The target is Replication factor A protein 3 from Saprolegnia.

Target sequence: MAEPAPAPRVNKALMASYVNRTVALVGSMESWTGNSAIVKASDGGLVTVIPAPGADYSSKFVEVIGLVQPDGSLQEFKCTSFGDNFDLGNYDKLVALMHGKFAPMFI

Starting binder: MKSLFELLIEFLKELEKKGKLKNVVEEIEKKAENFEDIGKILIEKNNGGGLVIFILFKDFVKKYPDVKIDEEKFRKAKKEIIDELLKQ

Backbone model:
Amino acid sequence: MAEPAPAPRVNKALMASYVNRTVALVGSMESWTGNSAIVKASDGGLVTVIPAPGADYSSKFVEVIGLVQPDGSLQEFKCTSFGDNFDLGNYDKLVALMHGKFAPMFI
Amino acid sequence: MKSLFELLIEFLKELEKKGKLKNVVEEIEKKAENFEDIGKILIEKNNGGGLVIFILFKDFVKKYPDVKIDEEKFRKAKKEIIDELLKQ
Repeated sequence: MAEPAPAPRVNKALMASYVNRTVALVGSMESWTGNSAIVKASDGGLVTVIPAPGADYSSKFVEVIGLVQPDGSLQEFKCTSFGDNFDLGNYDKLVALMHGKFAPMFI
Repeated sequence: MKSLFELLIEFLKELEKKGKLKNVVEEIEKKAENFEDIGKILIEKNNGGGLVIFILFKDFVKKYPDVKIDEEKFRKAKKEIIDELLKQ
């Protein structure tokens, strides 16, 4: 079974370029508001995530695959726990590389 | 030509040598039976620095599952990526 191509990895600044597209956002959990999550992306920007049923946001760091909404929120399709020790700063450098010099390898 | 698994191990070893990654490569070499096992071990050991590098390779493997990487071009790209990640 062939797997789909990976979703583009973004930080908050890049999300405006991906409205109505599926992306991968990695960030740290800031808060739960009862029916949404606030995730701090790798560049420090705050993203409102609308969780899918059954999603587990208990880890400090998460990867959210989801659809970027016109209002800037992210509709989650899948949430993956990255544990409590994740180098979000180096991850942001990776995001920048994936959209810049090395984009042909990754985008 | 090296596999993407072998190239990931080389990448992790270099970061361990430079002090930018917690020592985990020996455990990966002992326990990992496939590429995905590397990610599981890194998560289990709370090795967030290694996990960042694993994510890079995971995306590449999914995009190019059958591509053999030119070793010389990979070494140059590896050095540039590592240098960028180590910048202050």

All structures and outcomes here come from computation, and none was measured experimentally.

## Trial 1

What does the binder loop mutation N47H do?

Result: The modelled interaction gets weaker, so the starting binder remains the parent sequence, the one on which mutations are made. N47 has no stable target contact and the variant cannot be placed reliably, so contacts do not explain the loss.

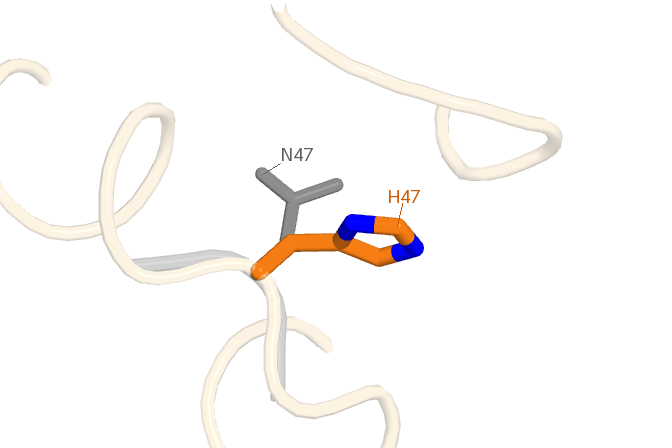
N47H, with the old side chain gray and the new one orange; target residues, blue in close-ups, are too distant to appear here. Only one of the repeated predictions is pictured each time, with dashes for its possible hydrogen bonds; the text goes by what most predictions agree on, which may be fewer bonds.

## Trial 2

How does the binder respond to D59R, a charge reversal in helix 4?

Result: It is far less likely to bind, by the model. D59 lies against target P6 and forms a salt bridge with target R9. The variant's placement is uncertain, but arginine would presumably repel R9.

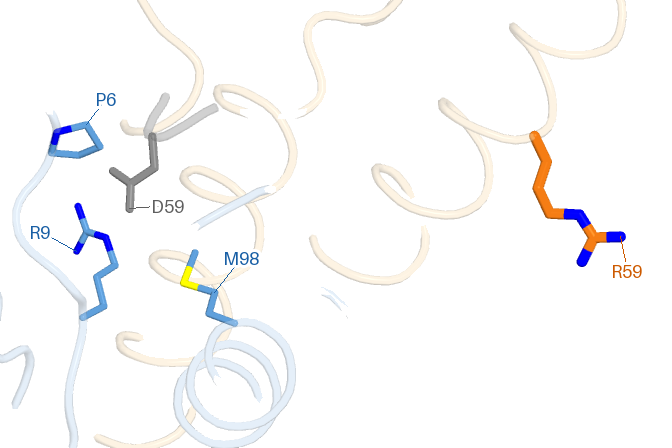
D59R overlaid on the parent pose, with target P6, R9 and M98.

## Trial 3

What happens when V52L adds one carbon in helix 4?

Result: The modelled interaction gets much weaker. V52 nestles among target F86, N90, Y91 and L94. With leucine no dependable pose emerges, suggesting that this site has little spare room.

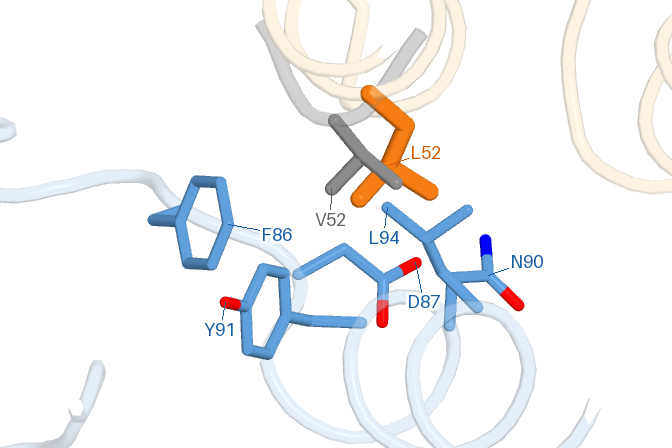
V52L among target F86, D87, N90, Y91 and L94.

## Trial 4

Does K78I, which swaps a charge for a hydrophobic group in helix 5, matter?

Result: The modelled interaction gets much stronger, and K78I enters the parent sequence. Neither residue steadily touches the target, although binder I43 now meets target F82. The effect may be indirect, perhaps through the packing of the binder's own helices.

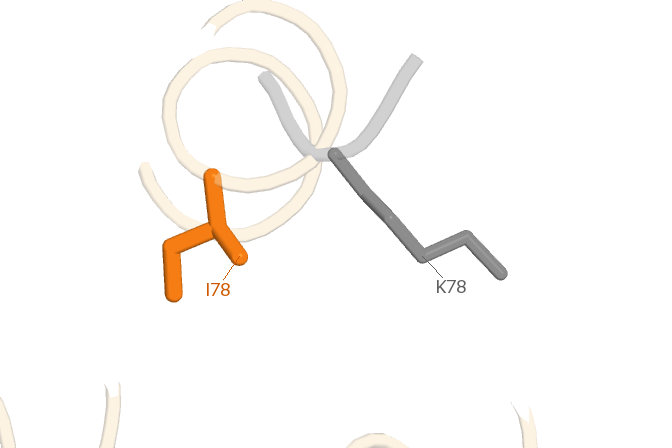
K78I, with the old binder overlaid on the new pose and no target residue nearby.

## Trial 5

What comes of combining I55S in helix 4, L85N in helix 5 and K87L in the tail?

Result: Binding is far less likely, by the model, which finds no reliable pose. In the parent, I55 rests on target R9, F82, F86 and Y91, L85 on target N90, K93, L94 and L97, and K87 only grazes target K93. Polar replacements probably suit the two largely hydrophobic patches poorly.

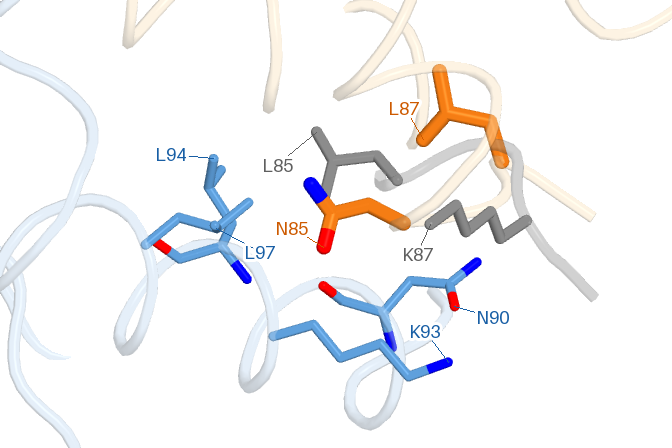
L85N and K87L near target N90, K93, L94 and L97.

## Trial 6

What if G48K gives a glycine in helix 4 a long side chain?

Result: A much weaker modelled interaction follows. Lysine touches target N85, F86 and D87, but the glycine's backbone hydrogen bond to target N85 disappears. Close backbone approach may matter more here than added contact.

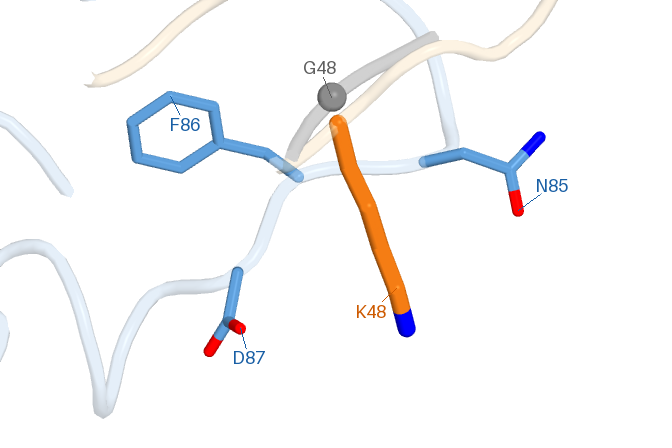
G48K beside target N85, F86 and D87.

## Trial 7

How does trimming one carbon with I55V affect helix 4?

Result: The modelled interaction is about unchanged, and the parent sequence keeps I55. Valine holds target R9 and F82 but leaves F86 and Y91. Among other shifts, binder K58 gains a salt bridge to target E63, which may compensate.

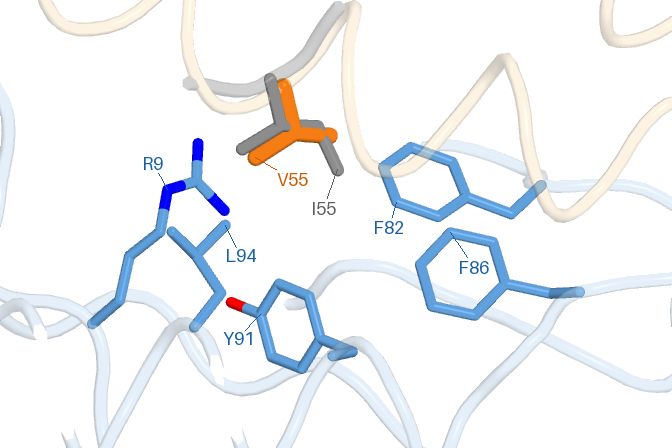
I55V with target R9, F82, F86, Y91 and L94.

## Trial 8

What if I55V comes with I43Y in helix 3 and G48Q in helix 4?

Result: The variant is less likely to bind, by the model. Y43 keeps target F82 and adds G83, while Q48 touches target N85 and F86 without the backbone hydrogen bond. Since I55V alone is neutral, suspicion falls on the other two, with G48Q echoing G48K.

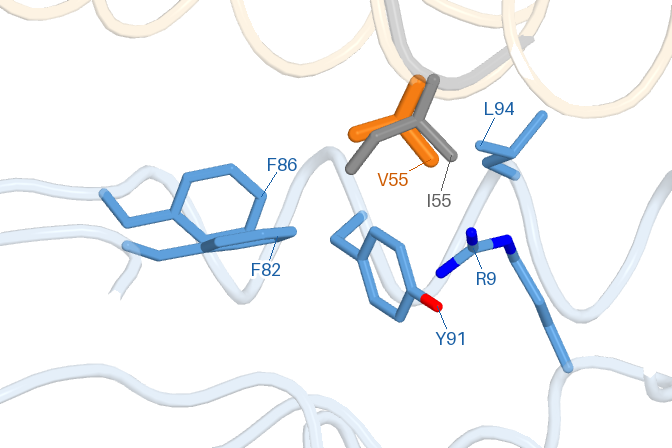
I55V in the triple variant, with target R9, F82, F86, Y91 and L94.

## Trial 9

How do F60Q in helix 4 and E80R and I81A in helix 5 fare?

Result: The modelled interaction gets far weaker, with no trustworthy pose. In the parent, F60 covers target M105, I81 covers target F102 and F106, and E80 pairs with target K101. Lost hydrophobic contact and charge repulsion could both contribute.

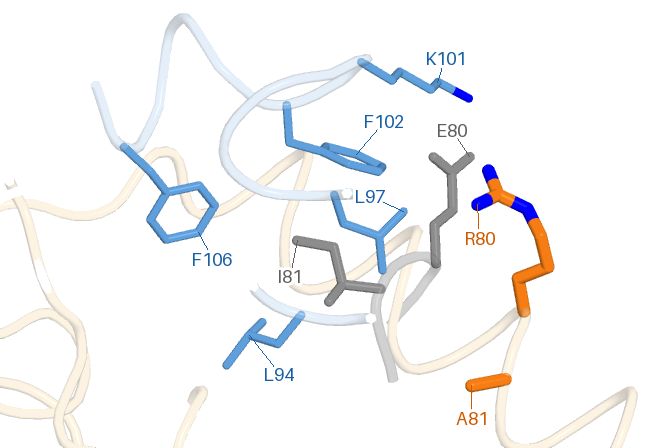
I81A and E80R overlaid on the parent pose, near target K101, F102 and F106.

## Trial 10

What follows from K22M in a loop plus V52A and K62E in helix 4?

Result: By the model, binding becomes much less likely. Position 22 has no steady target contact, and position 62 still meets target P6. A52 only brushes target F86 and L94 and loses Y91, so it may underfill the site that valine fits.

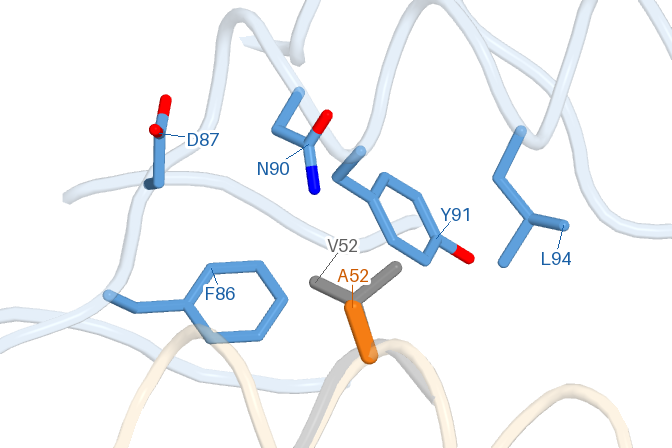
V52A among target F86, D87, N90, Y91 and L94.

## Trial 11

What do the loop mutations Y64N and V67S do alongside A77K in helix 5?

Result: The modelled interaction gets stronger, and all three join the parent sequence. N64 keeps the hydrogen bond to the backbone of target M105 and now also leans on that residue. K77 retains target M105 but leaves F102, and S67 makes no steady contact. The salt bridge to target K101 passes from binder E80 to E84, while binder D59 gains target M98 and F106. No single mutation can be credited.

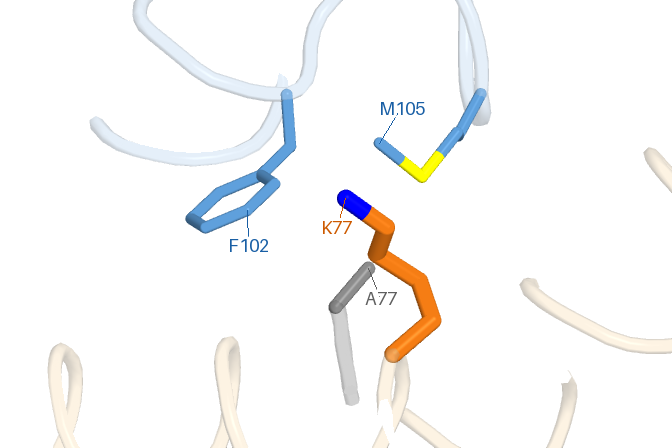
A77K beside target F102 and M105.

## Trial 12

Where does D59M in helix 4 lead, together with I81L and E84N in helix 5?

Result: The binder is much less likely to bind, by the model. All three positions keep their packing partners, but the salt bridges from D59 to target R9 and from E84 to target K101 vanish. Packing apparently cannot substitute for these charge pairs.

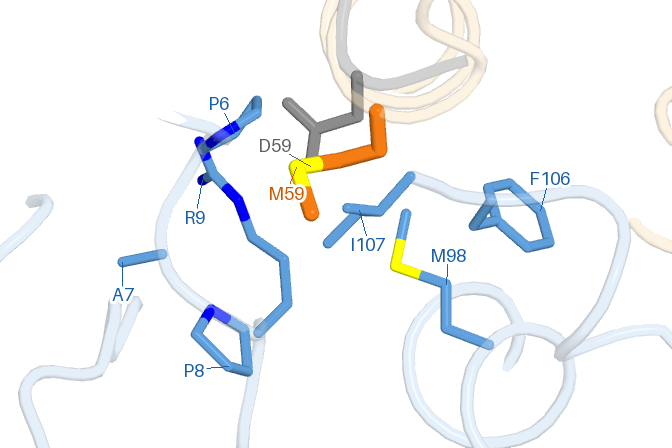
D59M with target P6, R9, M98 and F106.

## Trial 13

What about the loop reversion N64Y with E80N and I81K in helix 5?

Result: The modelled interaction weakens sharply. Y64 merely skims target M105, N80 leaves target F102, and K81 abandons target F102 and F106 for L97. A charge facing those aromatic rings is one plausible cause.

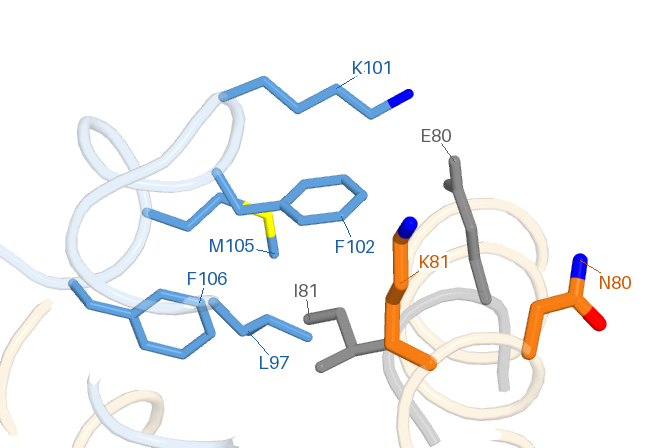
I81K and E80N near target L97, K101, F102 and F106.

## Trial 14

How do D59Y and F60A in helix 4 combine with L85Y in helix 5?

Result: The model makes binding far less likely. Y59 hydrogen-bonds to target R9 and the backbone of target A7, but cannot form the salt bridge. A60 hardly reaches target M105 and F106, and Y85 loses target N90 and L97. The new bonds seem too little to offset these losses.

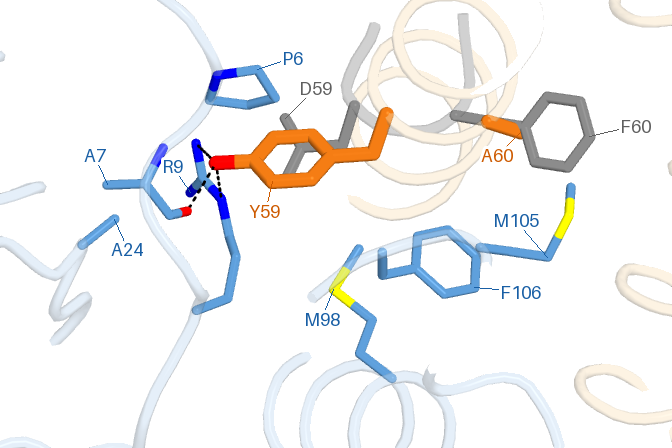
D59Y and F60A with target A7, R9, M105 and F106.

## Trial 15

What is the effect of N46Q in a loop with G49L and L56M in helix 4?

Result: Binding is more likely, by the model, and the parent sequence takes all three. L49 rests on target N90, whereas glycine only grazed target D87. M56 keeps target L94 and F106, and Q46 stays on target N85 without the earlier backbone hydrogen bond. The added packing at 49 may help, though it is not tested alone.

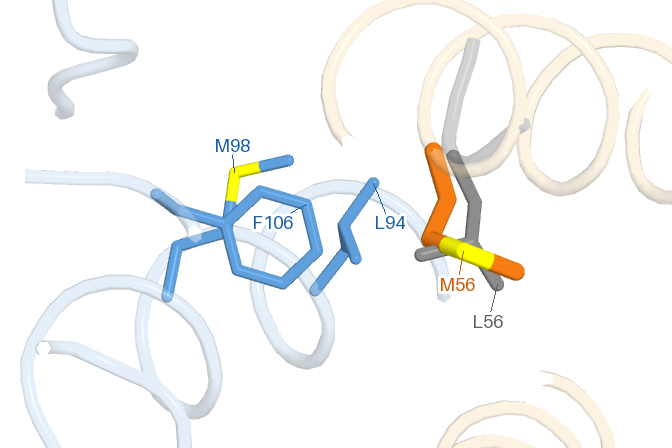
L56M beside target L94, M98 and F106.

## Trial 16

What changes when F60M replaces a ring in helix 4 with a flexible chain?

Result: The modelled interaction gets weaker. M60 still touches target M105 and F106, but binder E84 loses its packing against target K101, and binder L85 its backbone hydrogen bond to target K93. The rigid ring probably fills this site better.

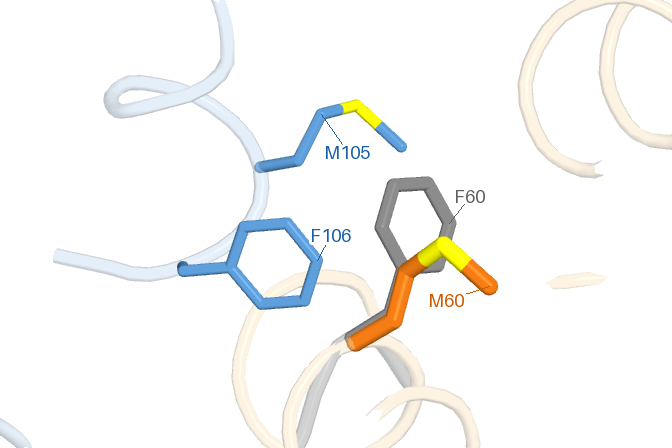
F60M against target M105 and F106.

## Trial 17

What do I55E and F60S in helix 4 bring with E84Y in helix 5?

Result: The modelled interaction is far weaker, and the binder shifts. E55 leaves target F82 and Y91 and scarcely reaches R9, despite the opposite charge. S60 only skims target M105 and F106, and Y84 lacks the salt bridge to target K101. Several anchors seem to loosen together.

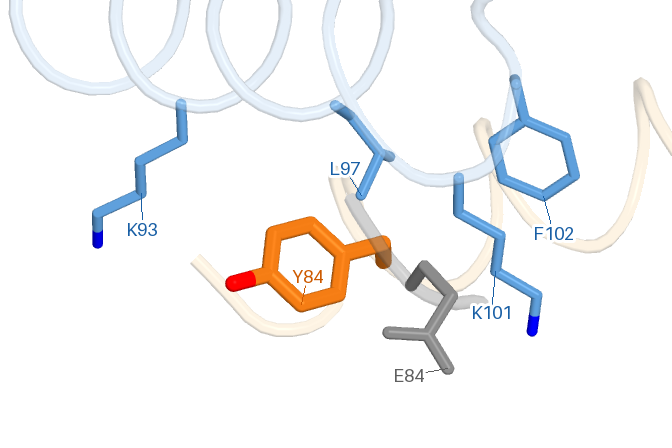
E84Y near target K93, L97, K101 and F102.

## Trial 18

How does K62F in helix 4 fare with K77W and L85D in helix 5?

Result: This variant is less likely to bind, by the model. F62 extends from target P6 to P4 and A5, and W77 from target M105 to L97, F102 and F106. D85, however, loses leucine's hold on target K93, L94 and L97, which may outweigh those gains.

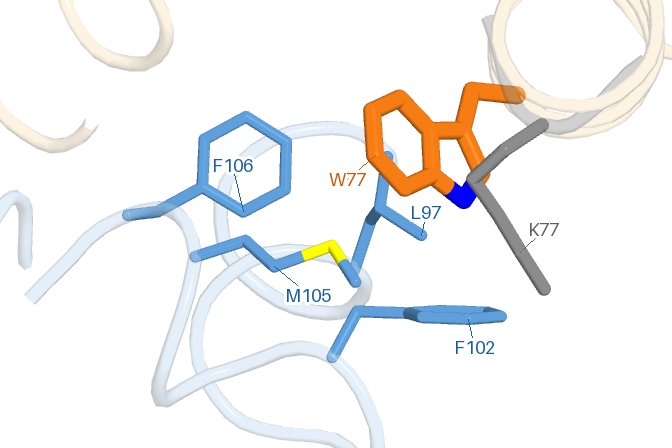
K77W, with the old binder overlaid on the new pose, beside target L97, F102, M105 and F106.

## Trial 19

What happens with I43V in helix 3, Q46I in the next loop and K62E in helix 4?

Result: The modelled interaction gets much weaker. V43 and I46 keep only glancing contact with target F82 and N85, respectively, while E62 stays on target P6. Binder D59 and F60 also lose target F106, suggesting that the loosening spreads.

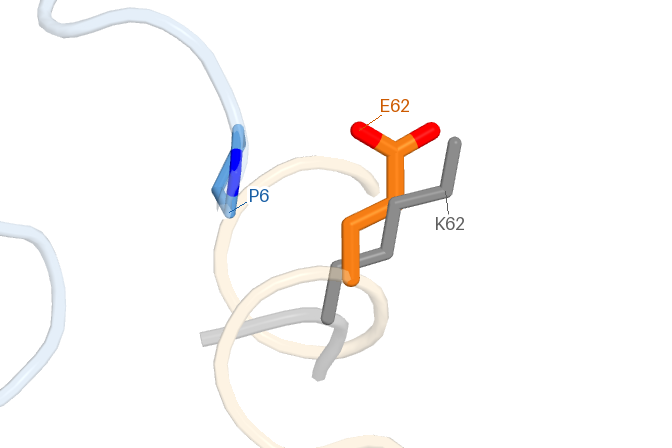
K62E beside target P6.

## What this target wants

The best design is the parent sequence from trial 15, carrying N46Q, G49L, L56M, Y64N, V67S, A77K and K78I. By the model, it is far more likely to bind than the starting binder.

Final binder: MKSLFELLIEFLKELEKKGKLKNVVEEIEKKAENFEDIGKILIEKQNGLGLVIFIMFKDFVKKNPDSKIDEEKFRKKIKEIIDELLKQ

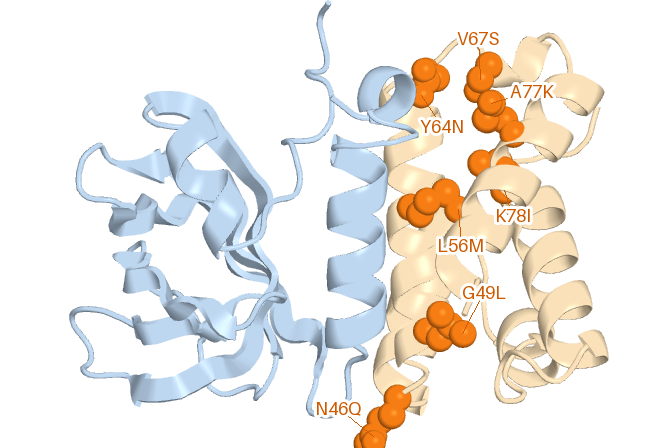
The final complex, with the target pale blue, the binder pale orange and the mutated side chains as orange spheres.

The predictions favor closely fitted hydrophobic side chains on binder helices 4 and 5. Position 52 suits valine against target F86, Y91 and L94, and position 55 takes isoleucine or valine over target F82. Binder M56, F60, I81 and L85 cover the target surface formed by L94, L97, F102, M105 and F106.

They also favor acidic residues at binder positions 59 and 84, facing target R9 and K101, glycine at 48 beside the backbone of target N85, and isoleucine over lysine at 78, despite its lack of steady contact.

The predictions argue against enlarging binder G48 or V52, reversing the charge of D59, or replacing the F60 ring. Variants with alanine at 52, glutamate at 62, or polar residues at 55, 81 or 85 also fare poorly, though that evidence comes only from combined mutations.